Engineer: How does a binder grip a surface where exposed aromatic rings lie among acidic side chains? It has to cover the rings while giving the charges suitable partners. The target is a C-type lectin domain-containing protein from Littorina saxatilis.

Target sequence: MRALVKLVCVLPLMFITAPKGQLSSGSDVTKCPPHLNRGGNLIAFHNTCYDVVTYDPLTWEDARVRCQTNGGRLVEIAGITTLSFLTGYLSTLDNVGTGVWIGLDDKDQEGLWRWDSGPPLKSSHWGPEQPGGFTGWLDDCALMKLDGFWYDYQCDVFYQHFSYICQYDMLK

Starting minibinder, 84 residues: MPKKKPNLSPQSKENIKELKRLLRQANRLVFAGRAEDKERLREIAASIERLAEADPVVKELLRAEKARYPGVPTLREQADTLGQ

Modelled complex:
């Protein structure tokens, strides 16, 4: 249904899958670190590799450590184009569950959200009434749901295991 | 609109930081599932209970969290089954 609507609106008249190729030049994973599995959910956009891990849900803290152990970090969503790319890919999957951990937390200063790589949050996509109210004093880590909106959850509780996205620099 | 966090006293903010530290330690032990951690988990649960007795904000925060996740066993219940 979504694909049909997009094909009708964009280029059904031509040949015509939409010129997604114009935006997807980043799908070339040949420069991603070689130890990452090309047979899974490894994708690329704007010289960054993203590994979407749906088969091994973890707490935010464990996902962060897993990404770091593999030579990357939890995903940083710096702007709308990266957000649109990732949410577009997530929409093609049927096993994400509730959402994916992203590399955003306010553990150091309540209310001051930062990416794991250090930059403060510049643009955000918080869901309605997010980040949370009173219980938000416990919820220091961000989950991106399939609608692309972000919600705060606890960083390290045994009942909040979710999918996650690691990002990696491309090899030079 | 994002929900606003209520203003809290400096003492309650410090107590919440300690609560988070204790919860993180407890949750790592629960996740690891090792029987040798039962007593440590009970000690952490007791520390959280003392914090909640000392600060009504902590008590209400724990009540609200329990209400959000009513099927989640307490830390004491988790300690009783650790390693099984």
């Amino acid at each position: 249904m979504r694909a049909l609507v997009k094909l009708v609106c964009v280029l059904p008249l031509m040949f015509i899958t939409a010129p997604k190729g114009q935006l997807s030049s980043g799908s070339d994973v040949t420069k991603c670190p070689p130890h990452l599995n090309r047979g899974g959910n490894l994708i690329a956009f704007h010289n960054t590799c993203y590994d979407v891990v749906t088969y091994d849900p973890l707490t935010w803290e464990d996902a962060r450590v897993r990404c770091q152990t593999n030579g990357g970090r939890l995903v940083e969503i710096a702007g709308i184009t990266t957000l649109s790319f990732l949410t577009g890919y997530l929409s093609t999957l049927d096993n994400v569950g509730t959402g994916v951990w992203i590399g955003l937390d306010d553990k150091d200063q309540e209310g001051l959200w930062r990416w794991d790589s250090g930059p403060p949050l510049k643009s955000s996509h918080w869901g309605p009434e997010q980040p949370g109210g009173f219980t938000g004093w416990l919820d220091d880590c961000a989950l991106m749901k399939l609608d692309g909106f972000w919600y705060d959850y606890q960083c390290d509780v045994f009942y909040q295991h979710f999918s996650y996205i690691c990002q990696y620099d491309m090899l030079k | 609109m994002p929900k606003k966090k209520p203003n809290l006293s400096p003492q309650s903010k410090e107590n919440i930081k300690e609560l988070k530290r204790l919860l993180r330690q407890a949750n790592r032990l629960v996740f690891a599932g090792r029987a040798e951690d039962k007593e440590r988990l009970r000690e952490i649960a007791a520390s959280i209970e003392r914090l909640a007795e000392a600060d009504p904000v902590v008590k209400e925060l724990l009540r609200a969290e329990k209400a959000r996740y009513p099927g989640v066993p307490t830390l004491r219940e988790q300690a009783d089954t650790l390693g099984q």

Analyst: Every structure and outcome here is computed, with nothing measured in an assay. Each trial makes substitutions in the reference, the best binder so far, and is compared with it.

Engineer: The first trial is V30->I with S47->A. In helix 1, V30 rests on target F158; S47, in helix 2, has no steady contact. Does the pair strengthen, weaken or preserve binding?

Analyst: Preserves it, by this estimate, so the reference stays. I30 still meets F158 and A47 has no steady partner, suggesting both small changes are tolerated.

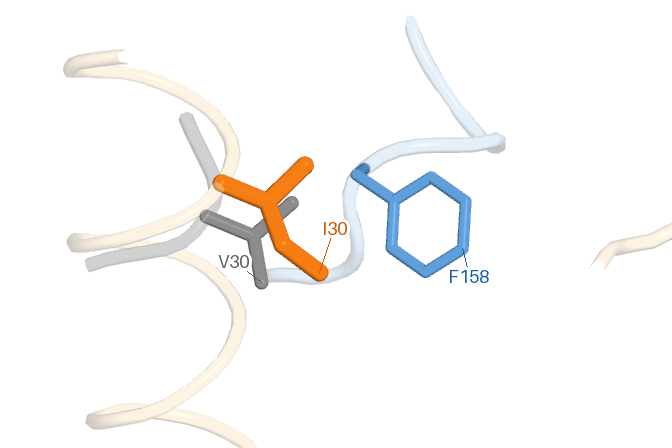
V30->I beside target F158, with the old side chain gray, the new one orange and target residues blue. The close-ups each come from a single predicted structure, whose polar contacts are dashed; a bond that most other predictions lack is treated as absent in the text.

Engineer: Will N27->S with E65->D engage the target more strongly? N27, in helix 1, touches target D156 and V157. E65, in helix 3, touches target L138 and hydrogen-bonds to Q154 and Y159.

Analyst: Yes, more strongly in the prediction, and both carry forward. S27 hydrogen-bonds to the backbone of target F158 instead of D156. D65 keeps those partners without crowding target D139, perhaps easing charge repulsion. Either substitution could be responsible.

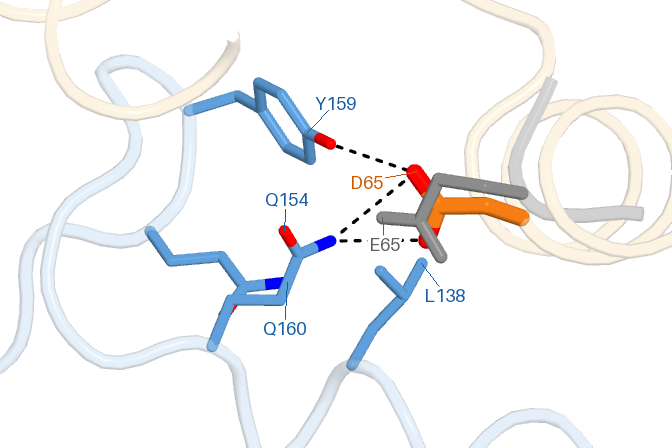
E65->D with target L138, Q154, Y159 and Q160.

Engineer: Is R28->V with D65->L a help, a hindrance or neither? R28, in helix 1, forms salt bridges with target D62 and D156; D65 bonds to target Q154 and Y159.

Analyst: A large predicted hindrance. No reliable binding arrangement emerges. Neither hydrocarbon side chain can make those polar interactions, which may explain it.

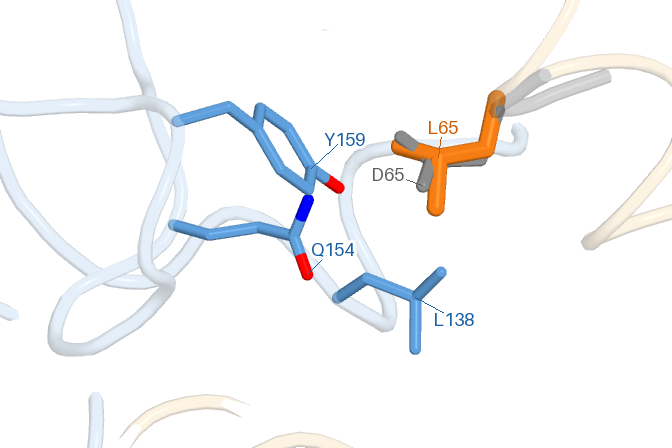
D65->L with target L138, Q154 and Y159.

Engineer: How would you describe the impact of K20->M with V30->F? K20, in helix 1, bridges target E110 and D140 and bonds to the W137 backbone; V30 meets target F158.

Analyst: Strongly negative, the model predicts, leaving the binder's placement uncertain. Methionine lacks lysine's charge, and phenylalanine may be too bulky.

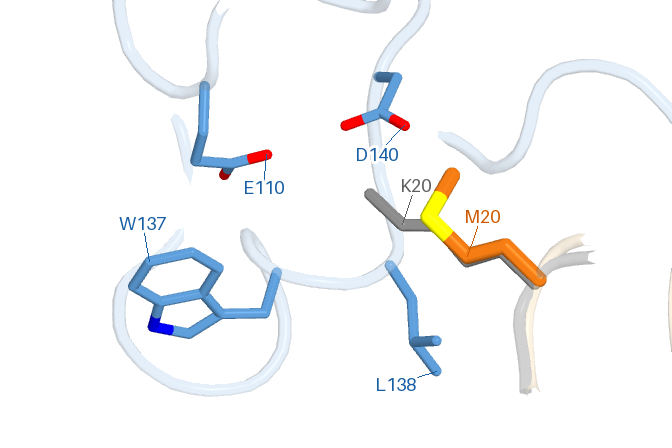
K20->M laid onto the earlier pose, with target E110, W137, L138 and D140.

Engineer: What is your estimate for K5->S with S27->Q? K5, in the opening loop, pairs with target D106 and E110; S27 lies against target V157 and F158.

Analyst: Binding weakens greatly, by this estimate. The complex is too uncertain to read contacts from. Serine gives up the charge, while glutamine might crowd a snug site.

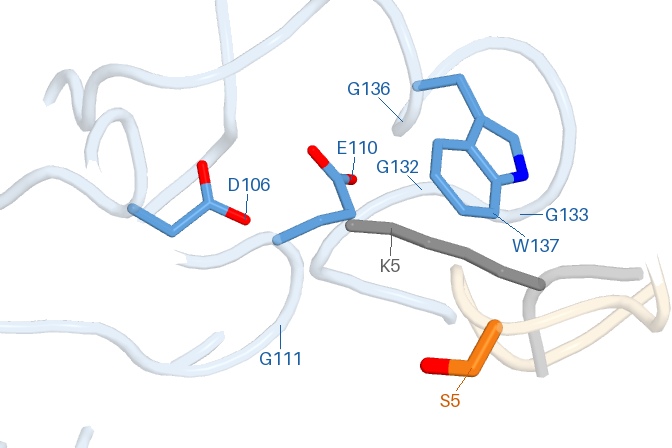
K5->S laid onto the earlier pose, near target D106, E110 and W137.

Engineer: Will L75->Y with Q78->V, in helix 4, tighten binding? L75 only grazes target F158, while Q78 rests against it.

Analyst: Yes, predicted binding is much stronger, and this becomes the reference. Y75 now lies against F158, while V78 has no steady contact. Contact between aromatic rings plausibly helps, though the substitutions are not separated.

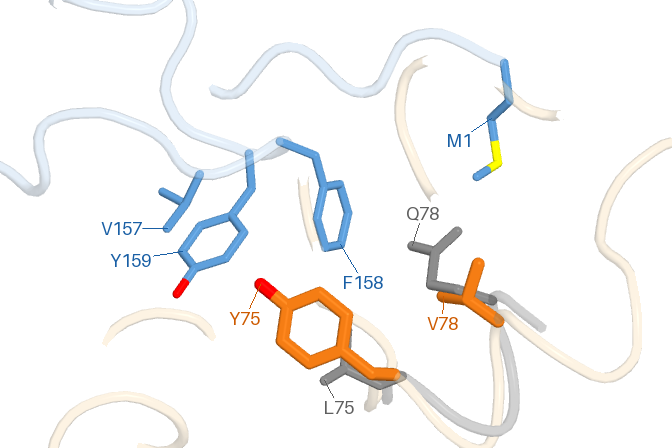
L75->Y and Q78->V with target V157, F158 and Y159.

Engineer: What is your verdict on L8->V with K20->F? Loop residue L8 touches target W137, and K20 bridges target E110 and D140.

Analyst: A major hindrance, as modelled, with no dependable pose. Phenylalanine cannot complement the acids, and valine may fall short of the tryptophan.

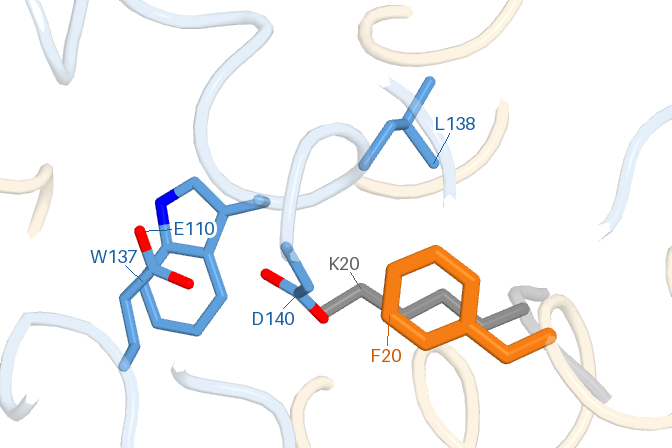
K20->F with target E110, W137, L138 and D140.

Engineer: What impact has I16->M with V72->S? I16, in helix 1, touches target W137; loop residue V72 sits against target F158 and Y159.

Analyst: Very negative, in the prediction. The new contacts cannot be trusted, but replacing branched hydrophobic groups with a flexible chain and a small polar one could loosen both aromatic patches.

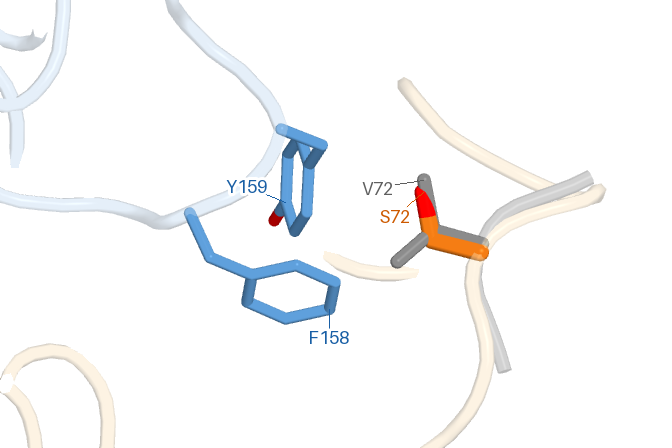
V72->S with target F158 and Y159.

Engineer: Does L61->M with R68->M, in helix 3, strengthen, weaken or preserve binding? L61 meets target F134, W137 and L138; R68 touches target T135 and pairs with D139.

Analyst: Weakens it sharply, by this estimate. M61 keeps the same neighbours, whereas M68 loses the salt bridge and scarcely reaches T135. That loss is a likely cause, although M61 may contribute.

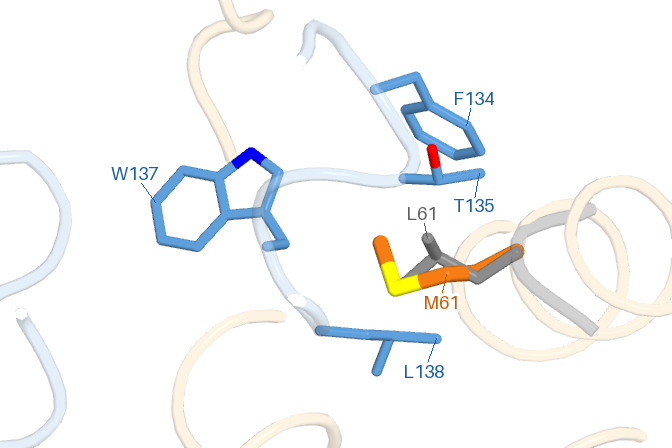
L61->M with target F134, T135, W137 and L138.

Engineer: Will L19->V with Y75->M bind more strongly? L19, in helix 1, just brushes target L138; Y75 lies against target F158.

Analyst: No, less strongly, as computed. V19 remains peripheral and M75 has no steady contact. Binder S27 also leaves F158 as nearby contacts rearrange, so poorer coverage of that ring may be the cost.

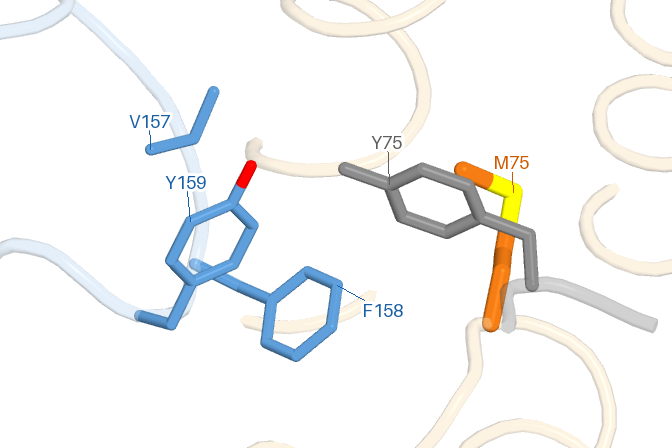
Y75->M with target V157, F158 and Y159.

Engineer: Does K5->S with V72->E help or hinder? In this reference, K5 pairs with target E110 and touches G136 and W137; V72 meets target F158 and Y159.

Analyst: It is predicted to hinder severely. S5 merely grazes W137, and E72 keeps only Y159. Losing a salt bridge and adding negative charge near an acidic surface could both matter.

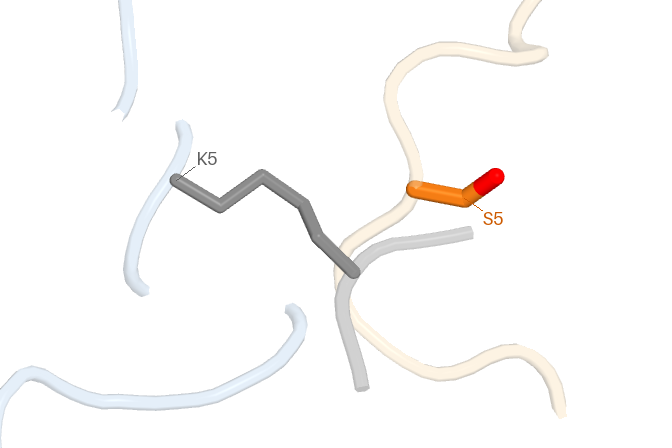
K5->S, with the old binder laid onto the new pose.

Engineer: How would you describe K4->Y with K20->H? Loop residue K4 hardly reaches target G133, while K20 bridges target E110 and D140.

Analyst: Its expected impact is strongly negative, and no convincing pose appears. Histidine is shorter and mostly neutral, so, like methionine and phenylalanine, it probably serves those acids poorly. Each of these comes with a second substitution, however.

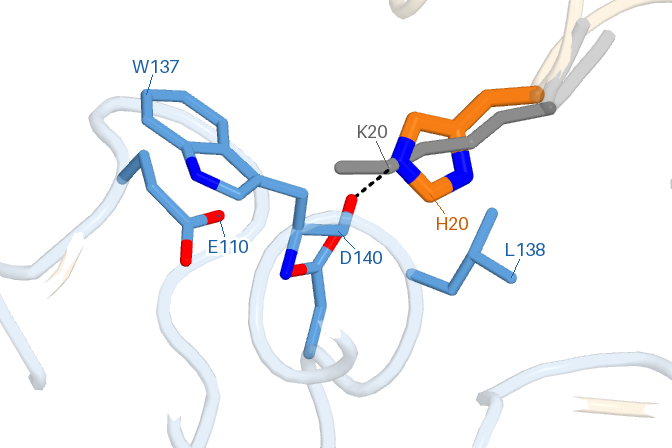
K20->H with target E110, W137, L138 and D140.

Engineer: What is your estimate for A64->Q with D65->L, in helix 3? A64 skims target T135; D65 bonds to target Q154 and Y159.

Analyst: Binding weakens, by this estimate. Q64 reaches target F134, but L65 loses the hydrogen bonds and makes only glancing contact. The added packing apparently fails to compensate.

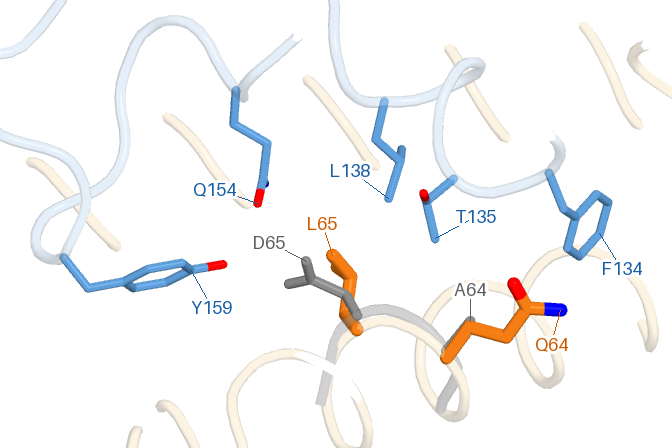
A64->Q and D65->L with target F134, T135, L138, Q154 and Y159.

Engineer: Will L8->W with R68->I engage more strongly? L8 touches target W137; R68 meets target T135 and D139.

Analyst: No, far less strongly, according to the model, which cannot place the binder reliably. Isoleucine cannot form the salt bridge, and tryptophan may overfill leucine's space.

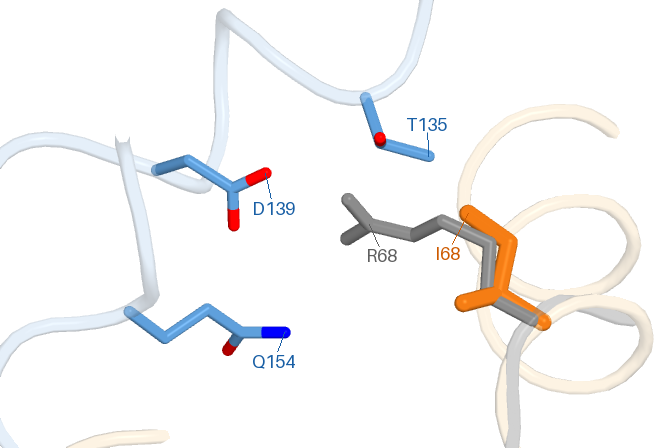
R68->I with target T135, D139 and Q154.

Engineer: What is your verdict on S27->H with R28->K? S27 bonds to the backbone of target F158; R28 bridges target D62 and D156.

Analyst: A large hindrance, as predicted. H27 touches more of the target, including T59, and hydrogen-bonds to D62, but K28 has no steady contact. Histidine may displace its neighbour, or lysine may lack arginine's reach.

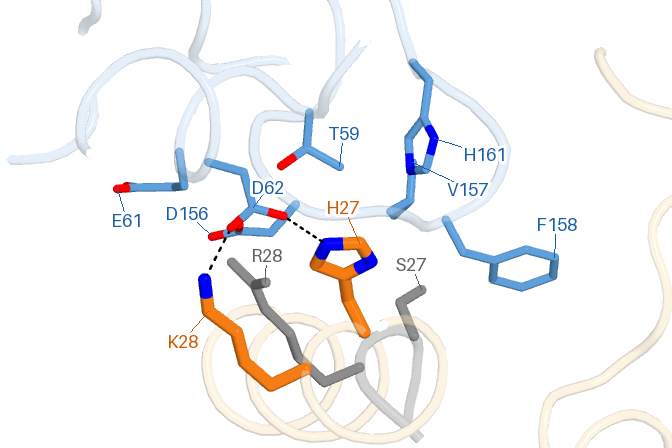
S27->H and R28->K with target T59, D62, D156, V157 and F158.

Engineer: What impact has K13->Q with L23->K, in helix 1? K13 rests on target W137; L23 only brushes target L138, Q154 and D156.

Analyst: Positive, in the prediction, and both join the reference. Q13 keeps the W137 contact, K23 hydrogen-bonds to target Q154 and Y159, and binder P73 now meets target F158. The new bonds are a plausible reason, though neither substitution appears alone.

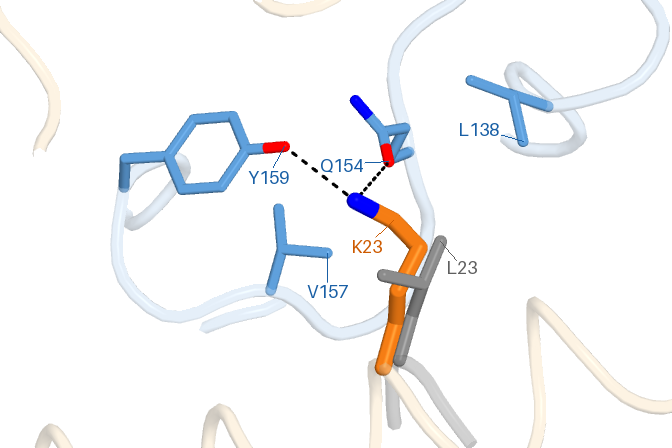
L23->K with target L138, Q154, V157 and Y159.

Engineer: Does V30->I with Y69->F strengthen, weaken or preserve binding? V30 meets target F158; loop residue Y69 touches target Y159 and hydrogen-bonds to Q160.

Analyst: Weakens it greatly, by this estimate. I30 and F69 keep those neighbours, but the hydrogen bond disappears. Since V30->I seems tolerated in the first trial, suspicion falls on the missing hydroxyl, although the reference differs.

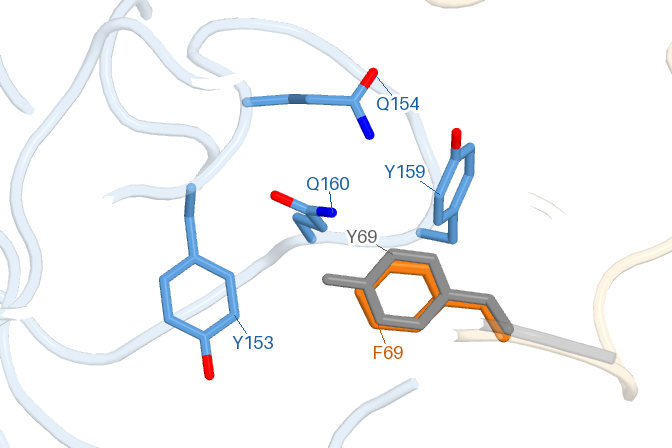
Y69->F with target Y153, Q154, Y159 and Q160.

Engineer: Which design ranks best overall?

Analyst: The one carrying N27->S, E65->D, L75->Y, Q78->V, K13->Q and L23->K. Its predicted binding is far better than the start's, with a confidently modelled interface.

Final sequence: MPKKKPNLSPQSQENIKELKRLKRQASRLVFAGRAEDKERLREIAASIERLAEADPVVKELLRADKARYPGVPTYREVADTLGQ

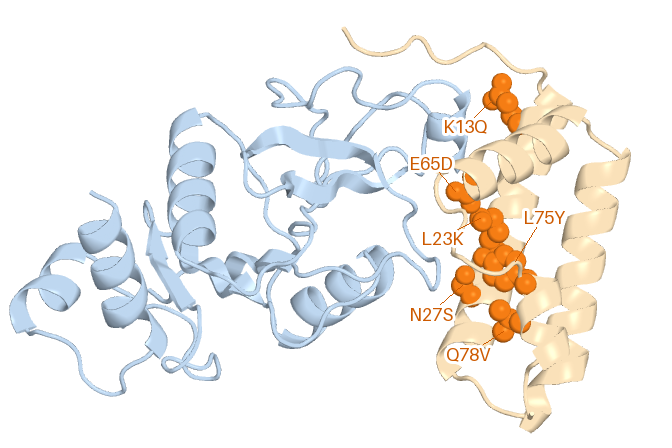
The final complex, with the target pale blue, the binder pale orange and side chains that differ from the start as orange spheres.

Engineer: What does this target want from a binder?

Analyst: The predictions favor positive side chains facing its acids: binder K5 at target D106 and E110, K20 at E110 and D140, R28 at D62 and D156, and R68 at D139. They also favor covered rings, with binder L8, I16 and L61 around target W137, and binder V30, V72 and aromatic Y75 around target F158.

Hydrogen bonds complete the fit. Binder K23 and D65 reach target Q154 and Y159, a small serine at binder position 27 meets the target backbone, and binder Y69 offers its hydroxyl to target Q160.

Because the substitutions come in pairs, these individual preferences are inferences. Taken together, the predictions argue against neutralizing the salt bridges, enlarging binder position 27, making 65 hydrophobic or making 72 polar. Even arginine to lysine, or tyrosine to phenylalanine, deserves caution where the tip of the side chain makes the contact.